User: The target is an Aeromonas homolog of phage protein VPDG_00122: MAIPQVTYDLVIYRGDSKRIQMKFVNIDDQTGAEAPVDFTNLEVVLQARYQPDDLTPVFTLPWTLIGSAKNGIGYFTLNKTLSETLAAPYGTEKRASGVYDIQFWSKTDPEAAFSPVKGNWRVELDVTRKK

The starting binder is a nanobody: EVQLVESGGGVVQPGGSLRLSCAASGFAIRDPPSYWYRQAAGIERELIAAINKLGSTYYVDSVKGRFTISRDNSENTMYLQMNSLRAEDTGLYYCATRDGFLGYRETTYWGQGTLVTVSS

Co-folded model of the target and the binder:
């Protein structure tokens, strides 16, 4: 069973507070069957940076489970204060942006870290944008 | 350049204590998962303690209750407090870090090791 790595871009609207809900599944390589990831012994963190090789993250979000740890479902919260802070050089043509990933870390086998999601993040200043 | 430098090893009697330090440069110690390994003569290096990005810790059973991993982000240093030392704790102690953010720095960075000898 393996968790596929996916690319997913994150759009953050300045002044918004929102939950980023996700469900993670294992996929059986032979059958294609899906099973929810069991988070009982996993810690999950979303970490974002301006540049890929920055050593210090811009922000880090912890994972909050929805229901049982065995359901594979949870969310990250991106609160209003953070979305406003991320656009520190606001009022220019340039928008705050960068890269992020989501990492799983095993409490029982800490060498088995894995990053199932990666992508870009950016801040949008105009909330009238559809989609 | 990423560097890890261990210190604090030495000779101690059974039941004694030592505190090992792992000073980091070229990165912030709080950001990647970090690890302590030990290697006794004739044995493969073994993981003994770890601390992740959120501060959660792991210990192998043989050191639980006796060893404590920690870090001081203002000093950019990770520590291993070793209490109630036993002869079987003798070995070369290494700190290590792995941070695979977007595949960058996926290699393990090792210190050179610090020797701990527990003998009467």
């Amino acid at each position: 069973m393996a968790i596929p790595q996916v690319t997913y871009d994150l759009v953050i609207y300045r002044g918004d507070s929102k939950r980023i809900q996700m469900k993670f599944v294992n996929i059986d390589d032979q059958t294609g069957a899906e099973a929810p990831v069991d988070f009982t012994n996993l810690e999950v963190v979303l970490q974002a940076r301006y540049q890929p090789d920055d050593l210090t993250p811009v922000f880090t979000l912890p994972w909050t489970l929805i229901g049982s740890a065995k359901n594979g479902i949870g969310y990250f919260t991106l609160n209003k204060t953070l979305s406003e802070t991320l656009a520190a050089p606001y009022g220019t043509e340039k928008r705050a942006s960068g890269v992020y990933d989501i990492q799983f870390w095993s409490k029982t086998d800490p060498e088995a870290a894995f990053s199932p999601v990666k992508g870009n993040w950016r801040v949008e200043l105009d909330v009238t944008r559809k989609k | 350049e990423v560097q890890l430098v261990e210190s604090g090893g030495g000779v101690v009697q059974p039941g004694g204590s030592l505190r090992l330090s792992c000073a980091a440069s070229g990165f912030a110690i709080r950001d990647p998962p970090s690890y302590w390994y030990r290697q006794a003569a004739g044995i493969e290096r073994e993981l003994i303690a770890a601390i992740n990005k959120l501060g959660s810790t792991y210990y192998v059973d043989s050191v639980k209750g006796r060893f404590t991993i920690s870090r001081d982000n203002s000093e950019n240093t990770m520590y291993l407090q070793m209490n109630s030392l036993r002869a079987e704790d003798t070995g070369l102690y290494y700190c290590a870090t792995r941070d695979g953010f977007l595949g960058y720095r996926e290699t393990t960075y090792w210190g050179q090791g610090t020797l701990v000898t527990v003998s009467s």

Where do they meet?

Advisor: Every structure and binding effect here is computed rather than measured. Numbering runs sequentially along each chain, not by an antibody scheme. The binder's CDR1 and nearby framework cover target W105, P110 and E111. CDR2 reaches target E43, V45 and Q47, while CDR3 lies across strands bearing target R49 and V99 to D101.

User: With the start as the reference, what does L102G+Y104F do?

Advisor: It is predicted to bind worse. Binder L102 rests on target V99 and makes a backbone hydrogen bond to target D101, while binder Y104 has no stable contact. The variant cannot be placed reliably, so losing the leucine's packing is only a possible cause.

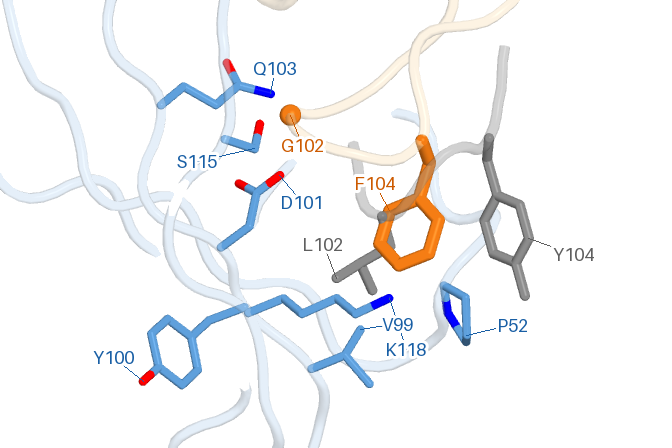
L102G+Y104F overlaid on the reference pose near target V99 and D101, with old side chains gray, new ones orange and target residues blue. Each close-up shows one of several predicted models, with close polar atoms joined by dashes; some don't hold up in repeat predictions, and the text doesn't count them.

User: What about R98H+G100L?

Advisor: This pair is predicted to bind better and becomes the reference. Histidine gives up the arginine's salt bridge to target E111. Position 100 goes from grazing target S115 to a backbone hydrogen bond with target R49, and binder Y35 gains a bond to target W105. Leucine may steady the loop, but neither edit is tested alone.

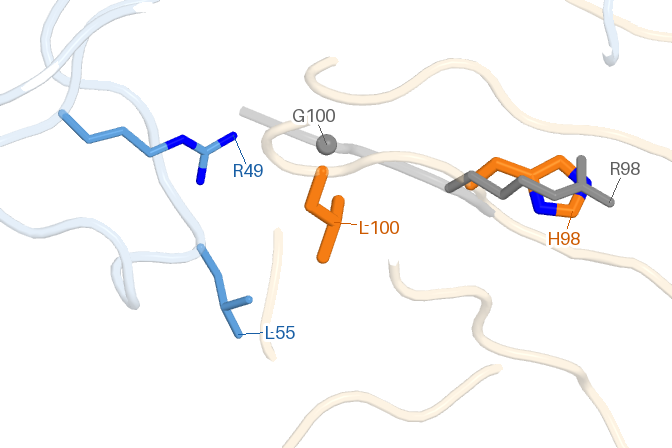
R98H+G100L near target R49 and L55, with the old binder overlaid on the new pose.

User: How does Y35W fare?

Advisor: Predicted binding is far worse. Binder Y35 hydrogen-bonds to target W105 and the backbone of target P110. Tryptophan lacks the hydroxyl and may be too bulky here, though the variant gives no dependable pose to check.

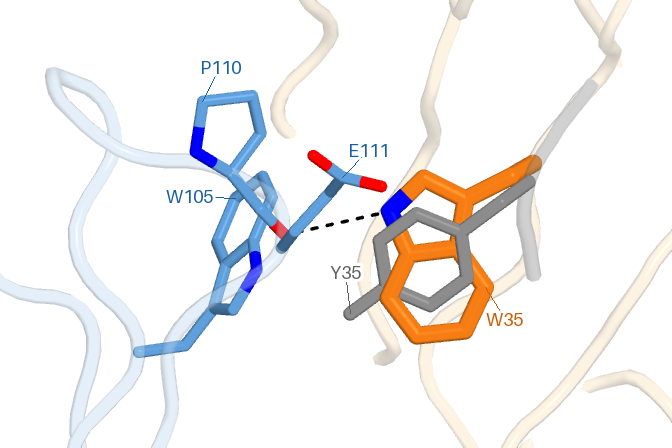
Y35W beside target W105, P110 and E111.

User: And L100G+Y104F?

Advisor: It too is predicted to bind far worse. Glycine loses the backbone bond to target R49. In this reference, binder Y104 lies against target P52, V99 and K118 and bonds to the backbone of target Y100 and G119; phenylalanine keeps only the packing. Either loss could matter.

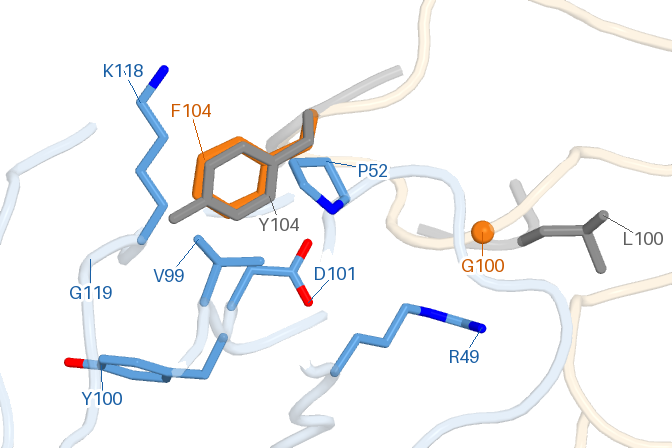
L100G+Y104F with target R49, P52, Y100 and G119.

User: What happens with S56N+Y58F?

Advisor: The variant is predicted to bind worse. Asparagine keeps serine's hydrogen bond to target E43, while the ring at binder 58 stays on target P110 but leaves target T108. Binder Y35 and N52 lose target W105, yet other contacts form, so the cause is unclear.

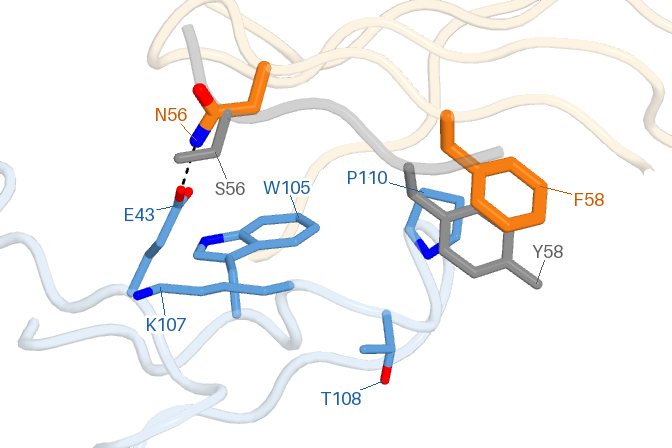
S56N+Y58F near target E43, T108 and P110.

User: What does N52G+H98K do?

Advisor: It is predicted to bind better, and both edits carry forward. Glycine gives up asparagine's bond to target E43 and most contact with target W105, while lysine bonds to the backbone of target E111. Binder K53 gains bonds to target E43 and Q47. CDR2 may settle more favorably, although the credit belongs to the pair.

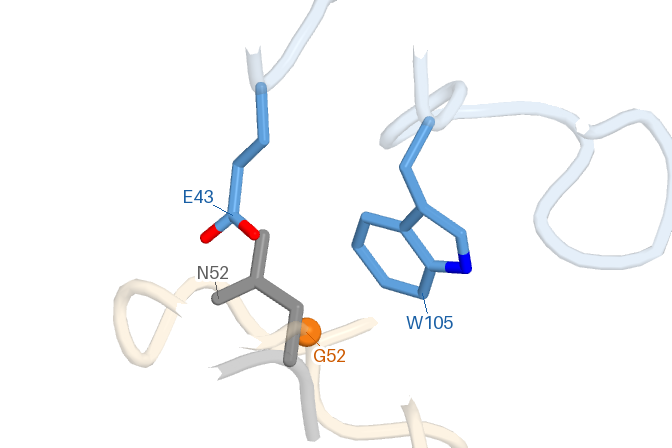
N52G beside target E43 and W105.

User: How about A50L+L54K?

Advisor: Far worse binding is predicted. Binder A50 sits against target W105 and P110, and binder L54 against target E43 and V45. No reliable pose emerges; crowding at 50 or charge beside the valine could be responsible.

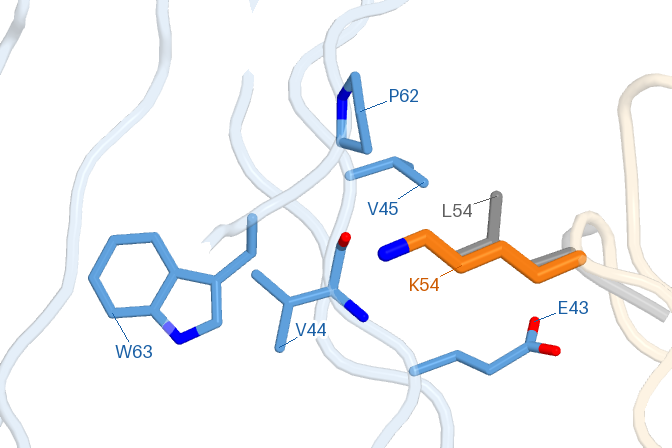
L54K overlaid on the reference pose near target E43, V45 and P62.

User: And D99Y+R105Y?

Advisor: Predicted binding is about the same, so the reference stays. Tyrosine at 99 turns a glancing contact with target L55 into packing, while binder 105 loses its faint touch on target D53. Both changes seem peripheral.

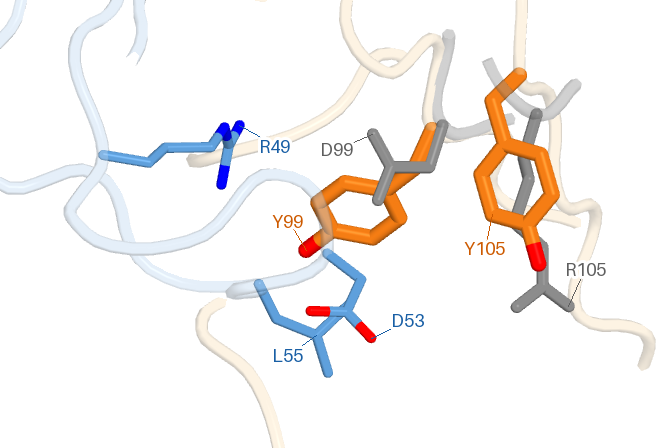
D99Y+R105Y with target R49, D53 and L55.

User: What comes of L102D?

Advisor: It is predicted to bind about equally well and is not kept. Aspartate trades leucine's packing on target V99 to D101 for a hydrogen bond to target Q5 and contact with target S115. The backbone bond to target D101 survives, which may explain the tolerance.

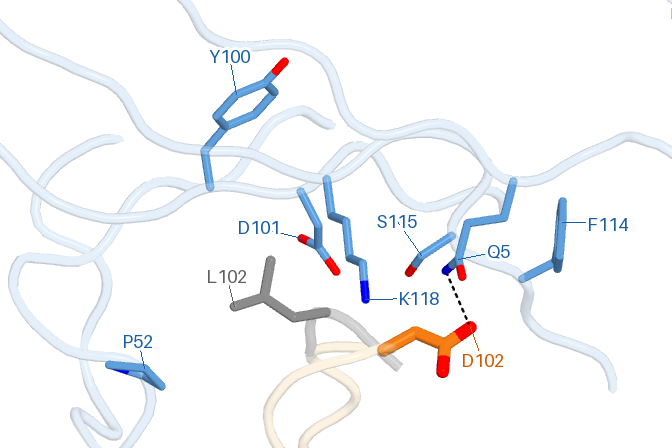
L102D among target Q5, D101 and S115.

User: What about G52Y?

Advisor: This edit is predicted to bind better and joins the reference. Where glycine only brushes target E43 and W105, tyrosine lies against target S106 and K107 and hydrogen-bonds to the S106 backbone. Binder K53 and L54 also gain packing. A long, polar-tipped ring plausibly bridges a gap, outweighing contacts lost by binder Y35, Y37 and L47.

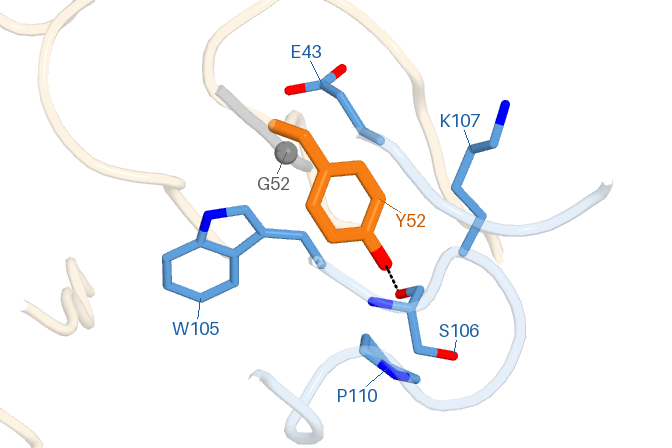
G52Y beside target W105, S106 and K107.

User: How does Y35S+S56T turn out?

Advisor: It is predicted to bind far worse. Binder 35 touches the target only lightly before and after. Threonine at 56 stays against target K107 but loses both of serine's hydrogen bonds to target E43. Its extra methyl may disturb that fit, though the trial cannot separate the edits.

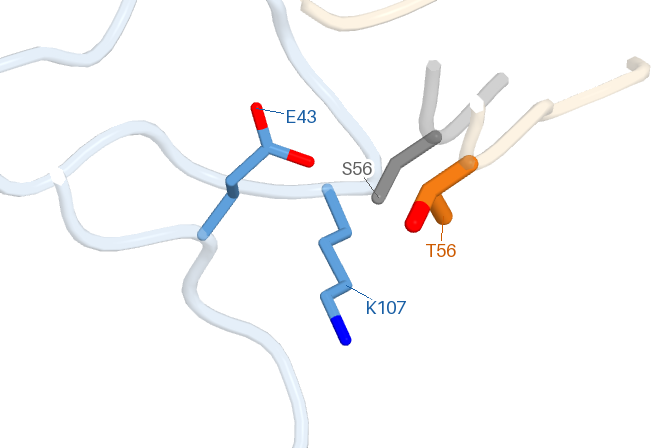
S56T with target E43 and K107.

User: And K98V?

Advisor: Predicted binding is essentially unchanged, and lysine stays. Valine loses the salt bridge to target E111 and merely skims target W105, suggesting that this charge pair adds little overall.

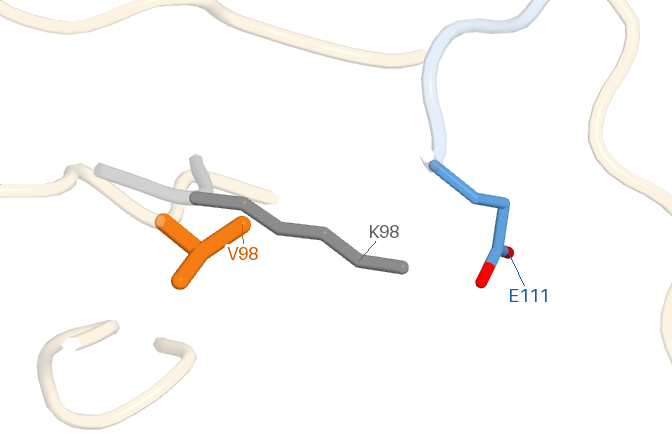
K98V near target E111.

User: What does S56N+G103S do?

Advisor: The prediction is far worse binding. Asparagine keeps one hydrogen bond to target E43 but loses the backbone bond and the packing on target E43 and K107. Serine at 103 loses glycine's backbone bond to target S115. Either position may need a small residue to bring the main chain close.

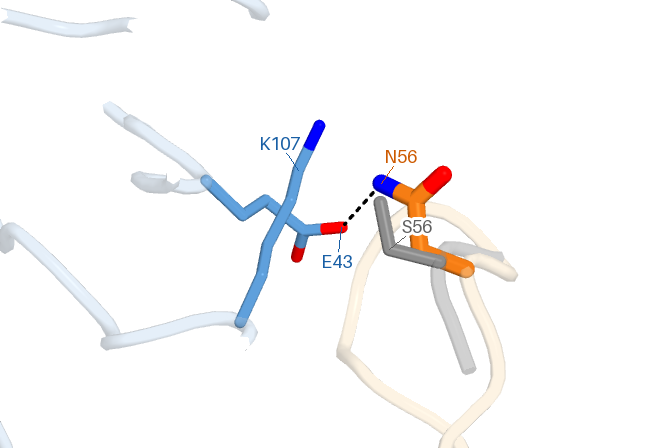
S56N beside target E43 and K107.

User: How about D31M+F101A?

Advisor: This pair is predicted to bind far worse. Methionine keeps contact with target P57 and adds target T56. Binder F101 spans target Q47, R49, P52 and V99 to D101, whereas alanine makes no lasting contact. Losing that broad ring is the likelier cause, though it is not isolated.

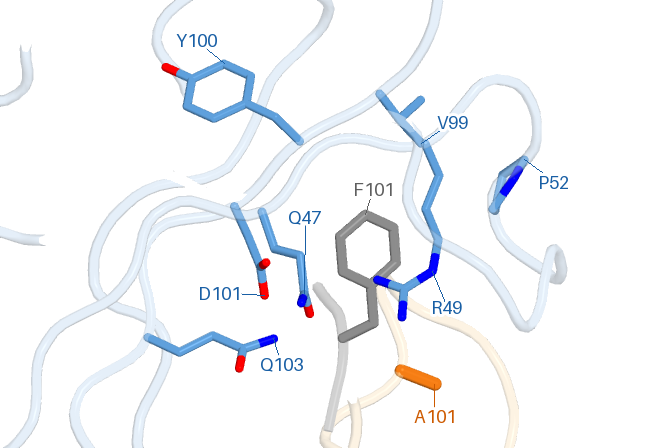
F101A among target Q47, R49, P52 and V99.

User: And D31L+L102K?

Advisor: Binding is again predicted to be far worse. Leucine at 31 adds target T56 to its P57 contact. Lysine at 102 leaves target P52 and K118 for S115, and the backbone bonds from binder 102 and 103 disappear. Repulsion from target K118 might displace the loop, which would fit aspartate being tolerated.

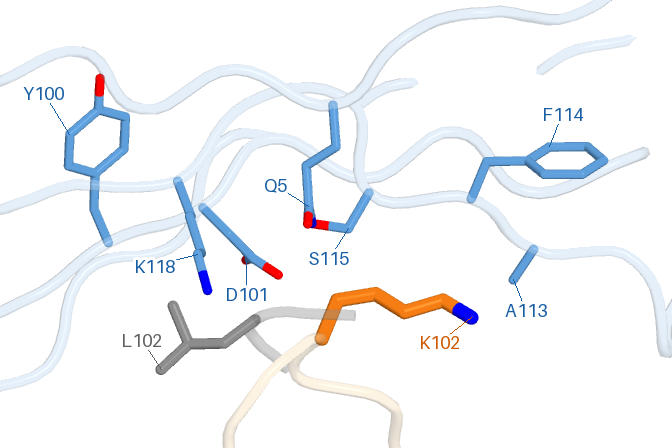
L102K near target D101, S115 and K118.

User: What happens with D31Y?

Advisor: It makes no real difference to predicted binding, so the reference stands. Tyrosine touches target T56 as well as the P57 that aspartate reaches, but extra packing at this edge seems to buy little.

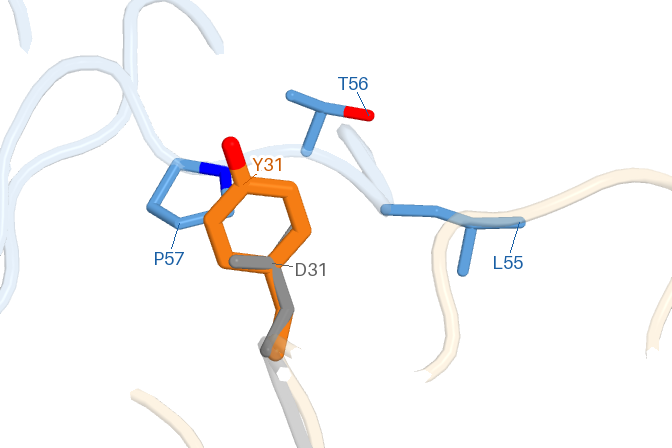
D31Y beside target T56 and P57.

User: What about L54R?

Advisor: It is predicted to bind far worse. Binder L54 nestles against target E43, V45 and P62, with a backbone bond to E43. The arginine variant has no trustworthy pose. A long, charged side chain probably suits this largely nonpolar patch poorly, consistent with the trial containing L54K.

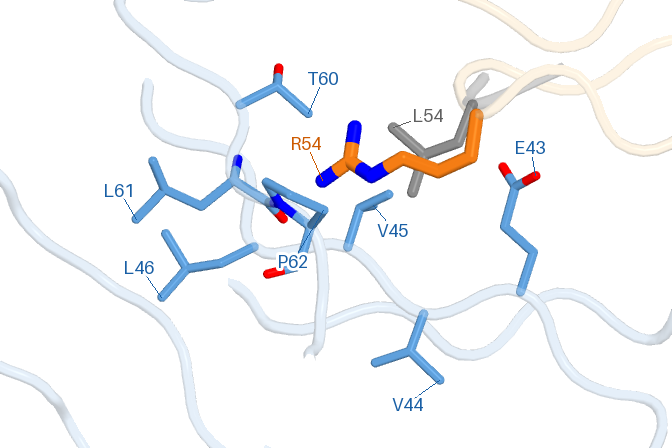
L54R overlaid on the reference pose near target E43, V45 and P62.

User: Which design is best overall?

Advisor: The one carrying N52Y+R98K+G100L relative to the start. Its interface is modelled with confidence, and it is predicted to bind far better than the starting nanobody.

Its sequence is: EVQLVESGGGVVQPGGSLRLSCAASGFAIRDPPSYWYRQAAGIERELIAAIYKLGSTYYVDSVKGRFTISRDNSENTMYLQMNSLRAEDTGLYYCATKDLFLGYRETTYWGQGTLVTVSS

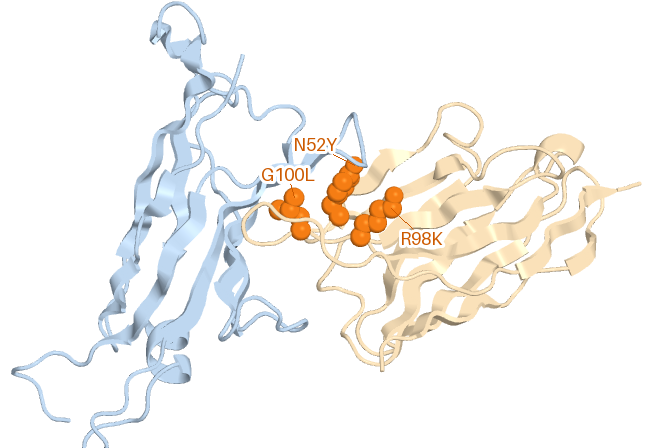
The final complex, with the target pale blue, the binder pale orange and the side chains of N52Y+R98K+G100L as orange spheres.

User: What does this target want from a binder?

Advisor: The predictions favor two main contact regions, each combining packing with backbone hydrogen bonds. In the binder's CDR2, they favor tyrosine at 52 reaching target S106 and K107, leucine at 54 on target V45 and P62, and a small serine at 56. The backbone of binder 53, 54 and 56 holds target E43.

In CDR3, they favor leucine at 100, which ends up against target Q103, W105 and A113, and an aromatic ring at 101 across the strands. Binder 102 can be leucine or aspartate, both keeping the backbone bond to target D101, while glycine at 103 bonds to target S115. Binder 31, 98, 99 and 105 appear more permissive.

The predictions disfavor tryptophan at binder 35 and positive charge at 54. With less certainty, because those edits come in pairs, they also disfavor enlarging binder 50, 56 or 103, removing the ring at 35 or 101, and placing glycine or lysine at 102.